# Exploring a minibinder's interface with archaemetzincin

The target is archaemetzincin, from Archaea: MIILIEIVTIGKIPRQLLLDLAPKLVKAYAPLVEDYLFGAELEMPPAAHDSRRKQYRSDIILERIQHRITGENRVLAITDVDIYMPTLNFIFGQAQYPGRIAVISLCRLDPAFYGKPPSYEVLLERATKEAIHELGHTFGLAHCPKPSCVMSFSNNILEVDRKSYTFCNACRRKLRR

The starting design is a 72-residue minibinder: MPKYRAKKFRSAQSNEIIFGLYNANNQLLFQYIIDEDDDDDDDFDEFKEELKEFVEYLSDDIDFDEIIEVFK

The site on the target combines loops, around Asn89, Phe90 and Asn156, with helical residues that include Phe113, Tyr114, Leu158 and Arg162. The binder meets it with its third strand, the loop leading into that strand, and its first helix.

All structures and shifts in binding here are computed, not measured. Each mutant is compared with the parent, meaning the best design so far.

## L58M

Which direction does binding move with L58M? Nowhere; it is predicted to stay about flat, and the parent is kept. In the binder's helix, methionine rests against the target's Tyr114 as leucine does, so either nonpolar side chain seems adequate. Elsewhere, binder Gln31 trades a hydrogen bond with target Asn89 for bonds with Asn155 and Asn156, and binder Gln27 leaves target Phe113.

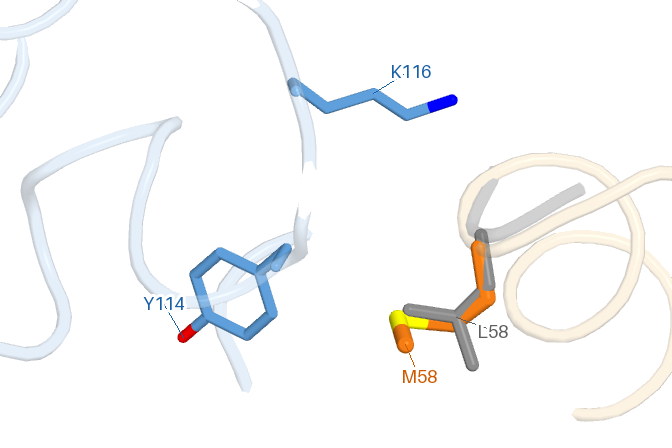
L58M is shown with the old side chain in gray, the new one in orange, and target Tyr114 and Lys116 in blue. In every panel, a dashed line is a polar contact in that particular model; the text counts only contacts that most of the models share.

## Q27M and F30N

Do Q27M and F30N together damage binding? They do; predicted binding suffers, and neither is kept. In the parent, loop residue Gln27 lies against target Phe113, and strand residue Phe30 against target Asn156. The mutant cannot be placed reliably on the target. Losing the broad aromatic ring may matter, but the effects of the two changes cannot be separated.

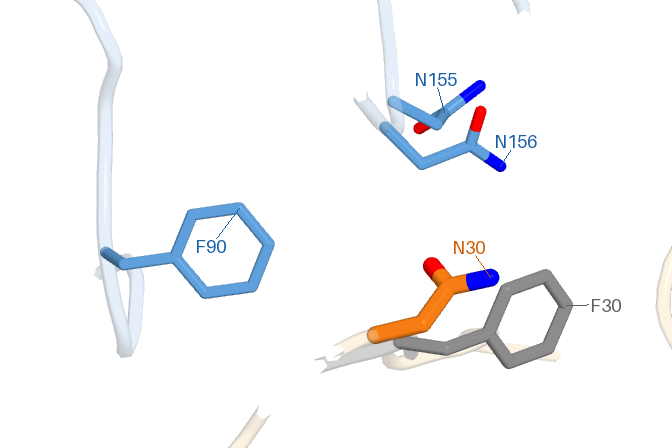
F30N is shown with target Phe90, Asn155 and Asn156.

## Y57M

Is Y57M good or bad for binding? Neither, really. Modelled binding holds steady, and the parent stays. Methionine at this helix position keeps the packing against target Tyr114 and the backbone hydrogen bond to target Lys116. It gives up tyrosine's hydrogen bond to target Arg126 and its packing against Lys116 and Leu158. Those contacts may be dispensable, or offset by new ones from binder Gln31 and Glu50.

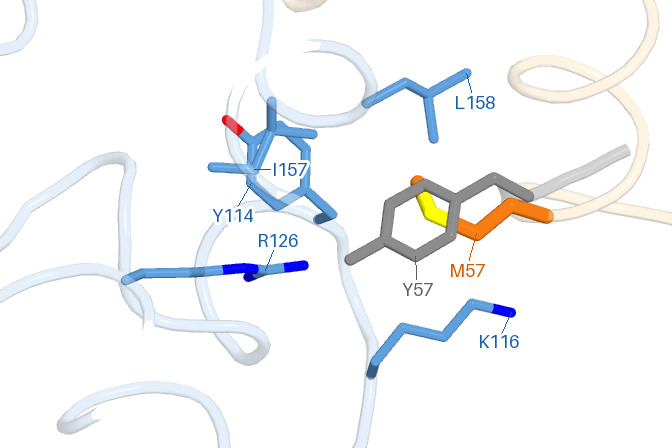
Y57M is shown with target Tyr114, Lys116, Arg126, Ile157 and Leu158.

## L28K and E53D

What impact do L28K and E53D have on binding strength? It is predicted to decrease sharply, so both are dropped. The parent's Leu28 sits in the loop against target Asn89 and Phe90, while its helical Glu53 touches target Leu158 and forms a salt bridge with Arg162. No dependable bound structure emerges for the mutant. Lysine may bring charge into a snug spot, and the shorter aspartate may struggle to reach the arginine; either could be responsible.

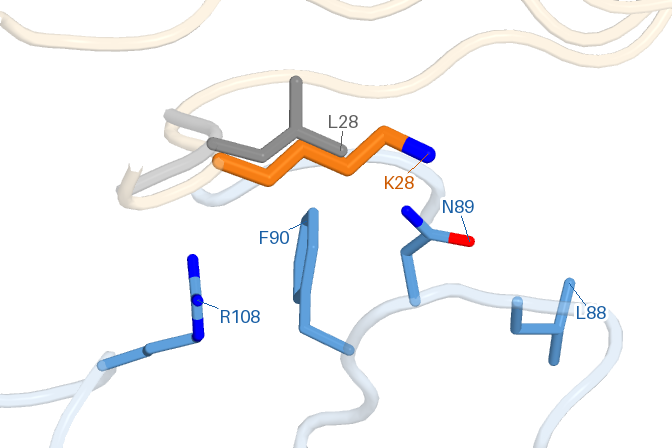
L28K is shown with target Leu88, Asn89, Phe90 and Arg108.

## F54V and L58W

Which way does binding move with F54V and L58W? Steeply downward in the prediction, and the parent stands. Both helix positions normally contact target Tyr114, and binder Phe54 also reaches target Leu158. How the mutant would dock is uncertain. Valine could leave a hollow in this hydrophobic patch, tryptophan could crowd it, or both.

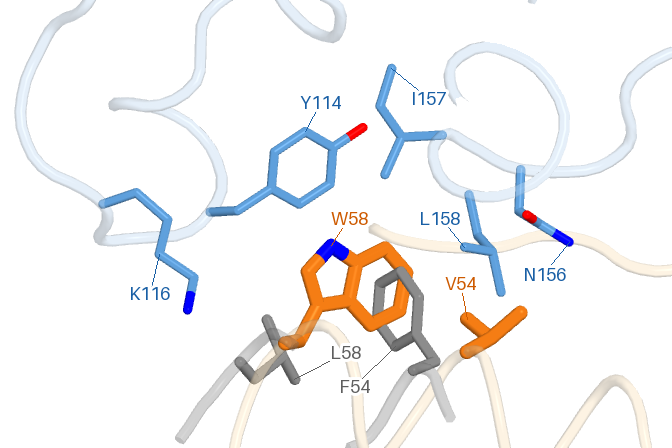
F54V and L58W are shown with target Tyr114, Lys116, Asn156, Ile157 and Leu158.

## L29V

Does L29V harm binding? It doesn't; computed binding is stable, and the parent is retained. On the binder's third strand, valine preserves leucine's contact with target Phe113 and adds one with Tyr114. A smaller hydrophobic residue appears to suit this aromatic surface, though the extra contact brings no clear benefit.

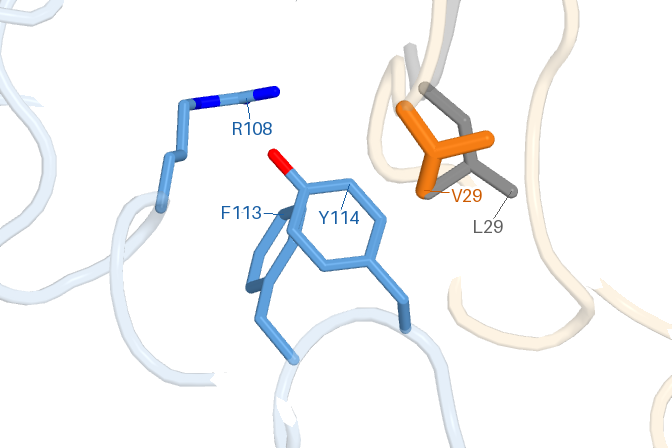
L29V is shown with target Arg108, Phe113 and Tyr114.

## L28A

Is L28A a good or bad move for binding? A very good one: predicted affinity rises greatly, and this mutant becomes the parent. Alanine keeps the loop's packing against target Asn89 and Phe90 and its backbone hydrogen bond to Arg108. Binder Phe9 and Tyr22 now reach target Asn89 as well, the tyrosine with a hydrogen bond.

The smaller side chain probably lets the binder's sheet settle closer around this target loop. That seems to outweigh losses along the helix, where binder Tyr57 lets go of target Arg126 and Leu158, and binder Leu58 of target Tyr114.

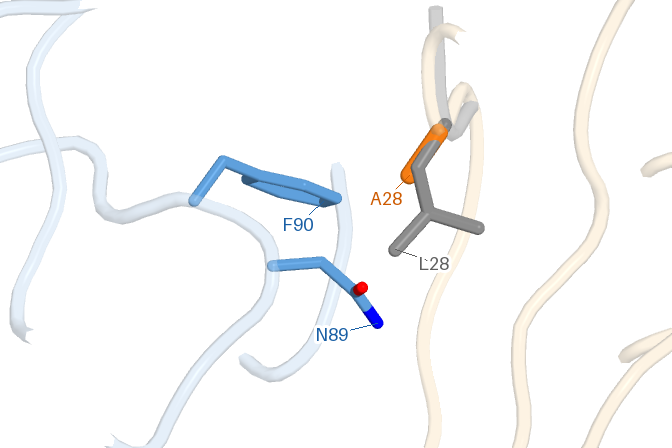
L28A is shown with target Asn89 and Phe90.

## Y57E

How does Y57E affect binding strength? Modelled strength falls a long way, so tyrosine stays. Glutamate retains the backbone hydrogen bond to target Lys116 but loses the packing against Tyr114 and Lys116. Binder Leu58 also loses its backbone bond to that lysine. Since methionine is tolerated here in the starting design, the position seems to need nonpolar surface, which a carboxylate cannot replace even with positive target residues nearby.

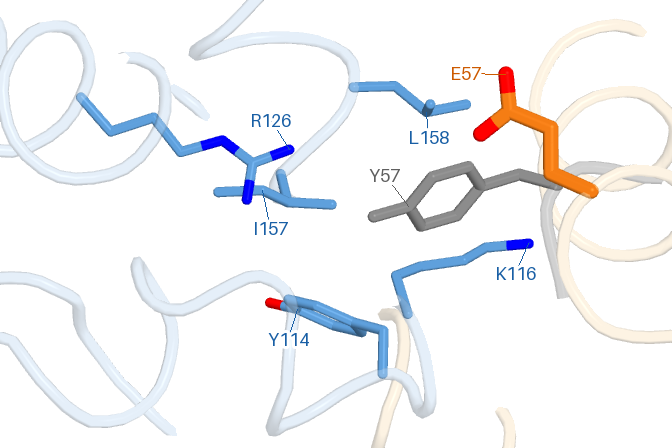
Y57E is shown with target Tyr114, Lys116, Arg126, Ile157 and Leu158.

## Q27Y and L29D

Where does binding go with Q27Y and L29D? Far downward, by prediction, and neither change is kept. Binder Tyr27 stays against target Phe113 and adds a hydrogen bond to Asp82. Binder Asp29, however, only grazes the Phe113 ring that leucine rests on, and binder Ala28 loses contact with target Phe90. A charge facing this aromatic patch is the likelier cause, although it is not tested alone.

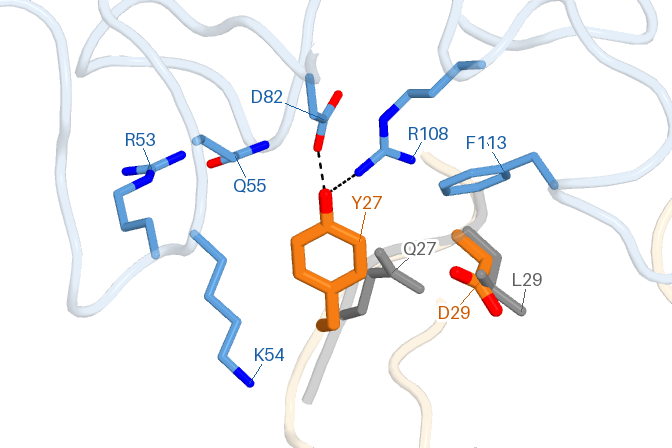
Q27Y and L29D are shown with target residues including Asp82, Arg108 and Phe113.

## Q31E and L58M

Do Q31E and L58M weaken binding? They do; expected binding suffers badly, and the parent remains. From the third strand, the parent's Gln31 hydrogen-bonds to the target backbone at Asn89, Phe90 and Asn155, while its Leu58 makes a backbone bond to target Lys116. The mutant's placement is too uncertain to read contacts from. L58M alone is neutral in the starting design, so suspicion falls on Q31E: glutamate adds charge and lacks the amide that lets glutamine donate hydrogen bonds.

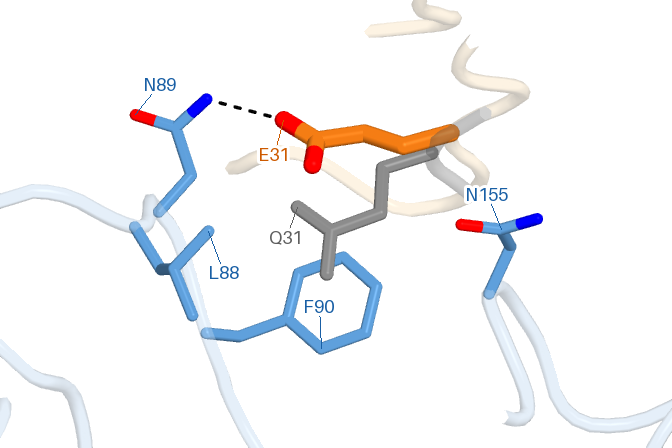
Q31E is shown with target Leu88, Asn89, Phe90 and Asn155.

## A28N

Is A28N good or bad for binding? Bad; predicted binding drops, and alanine stays. Asparagine makes the same loop contacts with target Asn89, Phe90 and Arg108, but binder Tyr22 no longer nestles against Asn89. As with leucine, a larger side chain here seems to hold a neighbour away from the target.

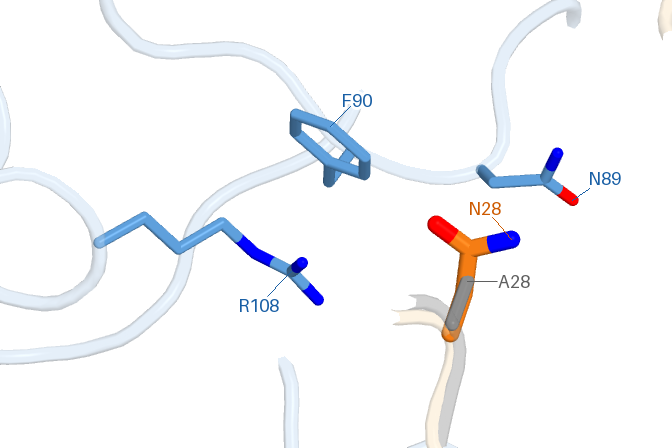
A28N is shown with target Asn89, Phe90 and Arg108.

## S14A and Y57W

What do S14A and Y57W do to binding strength? Computed strength increases, and both pass into the new parent. Binder position 14, in a loop, makes no lasting target contact before or after. Trp57 keeps tyrosine's contacts with target Tyr114 and Lys116 and extends to Ile157, although binder Gln31 loses its bond to target Asn155. The larger ring plausibly supplies the gain by covering more nonpolar surface, but a contribution from S14A cannot be excluded.

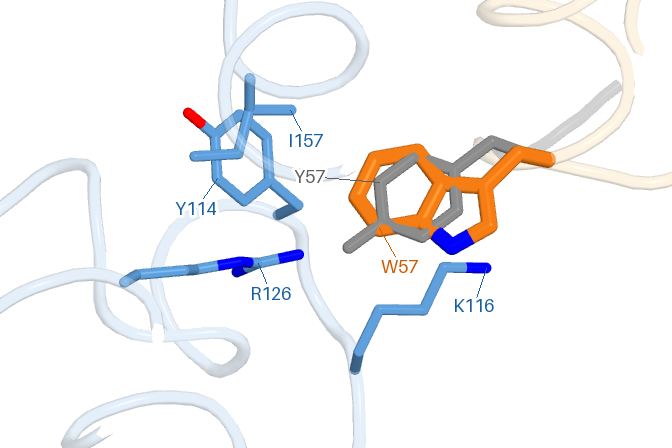
Y57W is shown with target Tyr114, Lys116, Arg126 and Ile157.

## Y32M

In which direction does Y32M take binding? Downward, as modelled, so the change is discarded. The parent's Tyr32, on the third strand, only brushes target Asn155, Asn156 and Glu159, whereas methionine settles against Asn155. The contacts do not explain this decline.

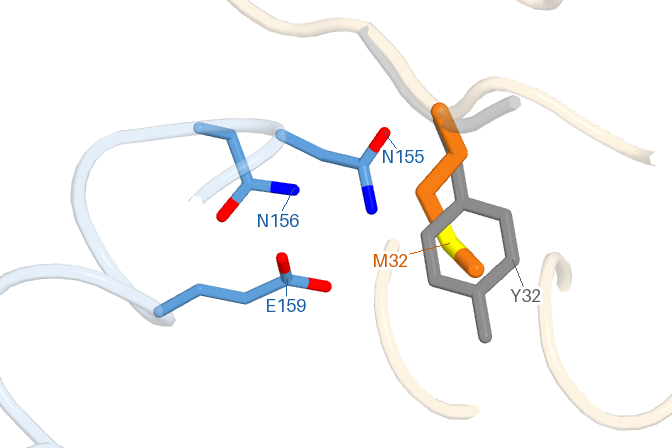
Y32M is shown with target Asn155, Asn156 and Glu159.

## I18K and Y22M

Do I18K and Y22M damage binding? They do; predicted binding suffers heavily, and the parent is unchanged. Both lie on the binder's second strand. Lys18 gains a hydrogen bond to the backbone of target Thr87, which isoleucine only skims, but Met22 loses tyrosine's hydrogen bond and packing with target Asn89. Binder Gln31 and Ile33 also lose contacts along the target loop from Phe153 to Asn156. A looser hold on both loops may explain the result, without singling out either change.

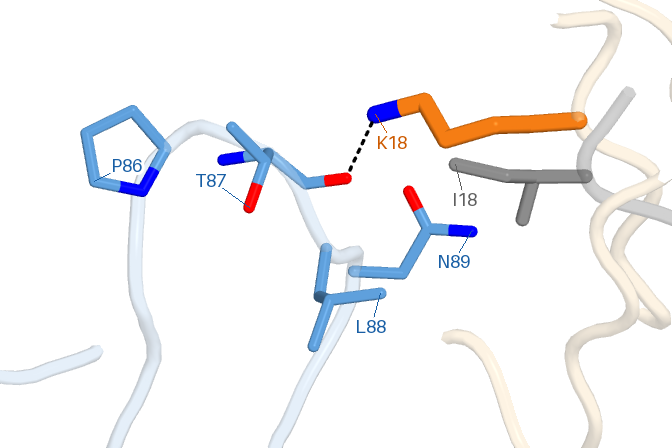
I18K is shown with target Pro86, Thr87, Leu88 and Asn89.

## A28E and Q31E

Are A28E and Q31E good or bad for binding? Very bad; predicted affinity drops steeply, and neither is kept. Binder Glu28 retains alanine's contacts and adds a hydrogen bond to target Asn89. Binder Glu31 still bonds to that asparagine but loses glutamine's other contacts, including those to the target backbone, and binder Phe9 and Tyr22 come away from target Asn89. Bulk at position 28 and a missing hydrogen-bond donor at 31 could both contribute.

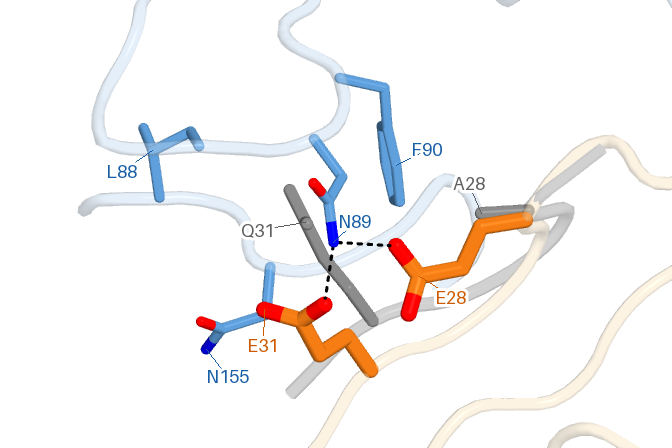
A28E and Q31E are shown with target Leu88, Asn89, Phe90 and Asn155.

## What does this target want from a binder?

The best design carries S14A, L28A and Y57W, and is predicted to bind far better than the start: MPKYRAKKFRSAQANEIIFGLYNANNQALFQYIIDEDDDDDDDFDEFKEELKEFVEWLSDDIDFDEIIEVFK

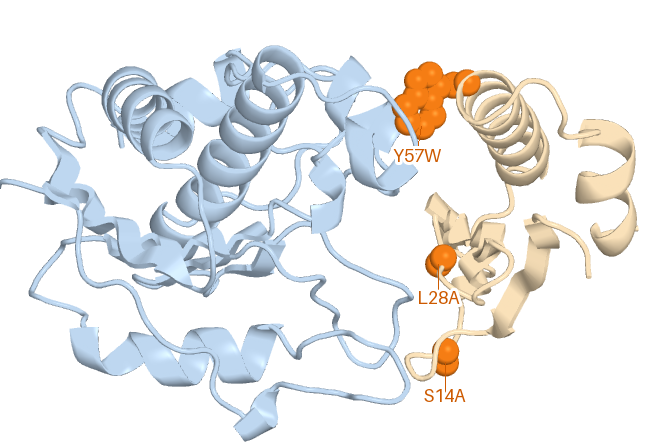
The final complex is shown with the target in pale blue, the binder in pale orange, and the side chains changed by S14A, L28A and Y57W as orange spheres.

The predictions favor a close fit around the target's Asn89 and Phe90. The clearest preference is for a small residue at binder position 28, where alanine beats leucine and asparagine. Paired changes suggest, less firmly, keeping the binder's hydrogen-bonding Gln31 and Tyr22 and its aromatic Phe30. Binder position 29 accepts leucine or valine against target Phe113, and position 32 prefers tyrosine to methionine.

Along the binder's helix, the predictions favor a large, mostly nonpolar side chain at 57 against target Tyr114, with tryptophan in the best design. That design also retains Phe54 on the same patch, and Glu50 and Glu53 in salt bridges with target Arg162. The things to avoid are bulk at binder position 28, negative charge at 57 and probably at 29 and 31, and new hydrogen bonds that come at the expense of existing packing.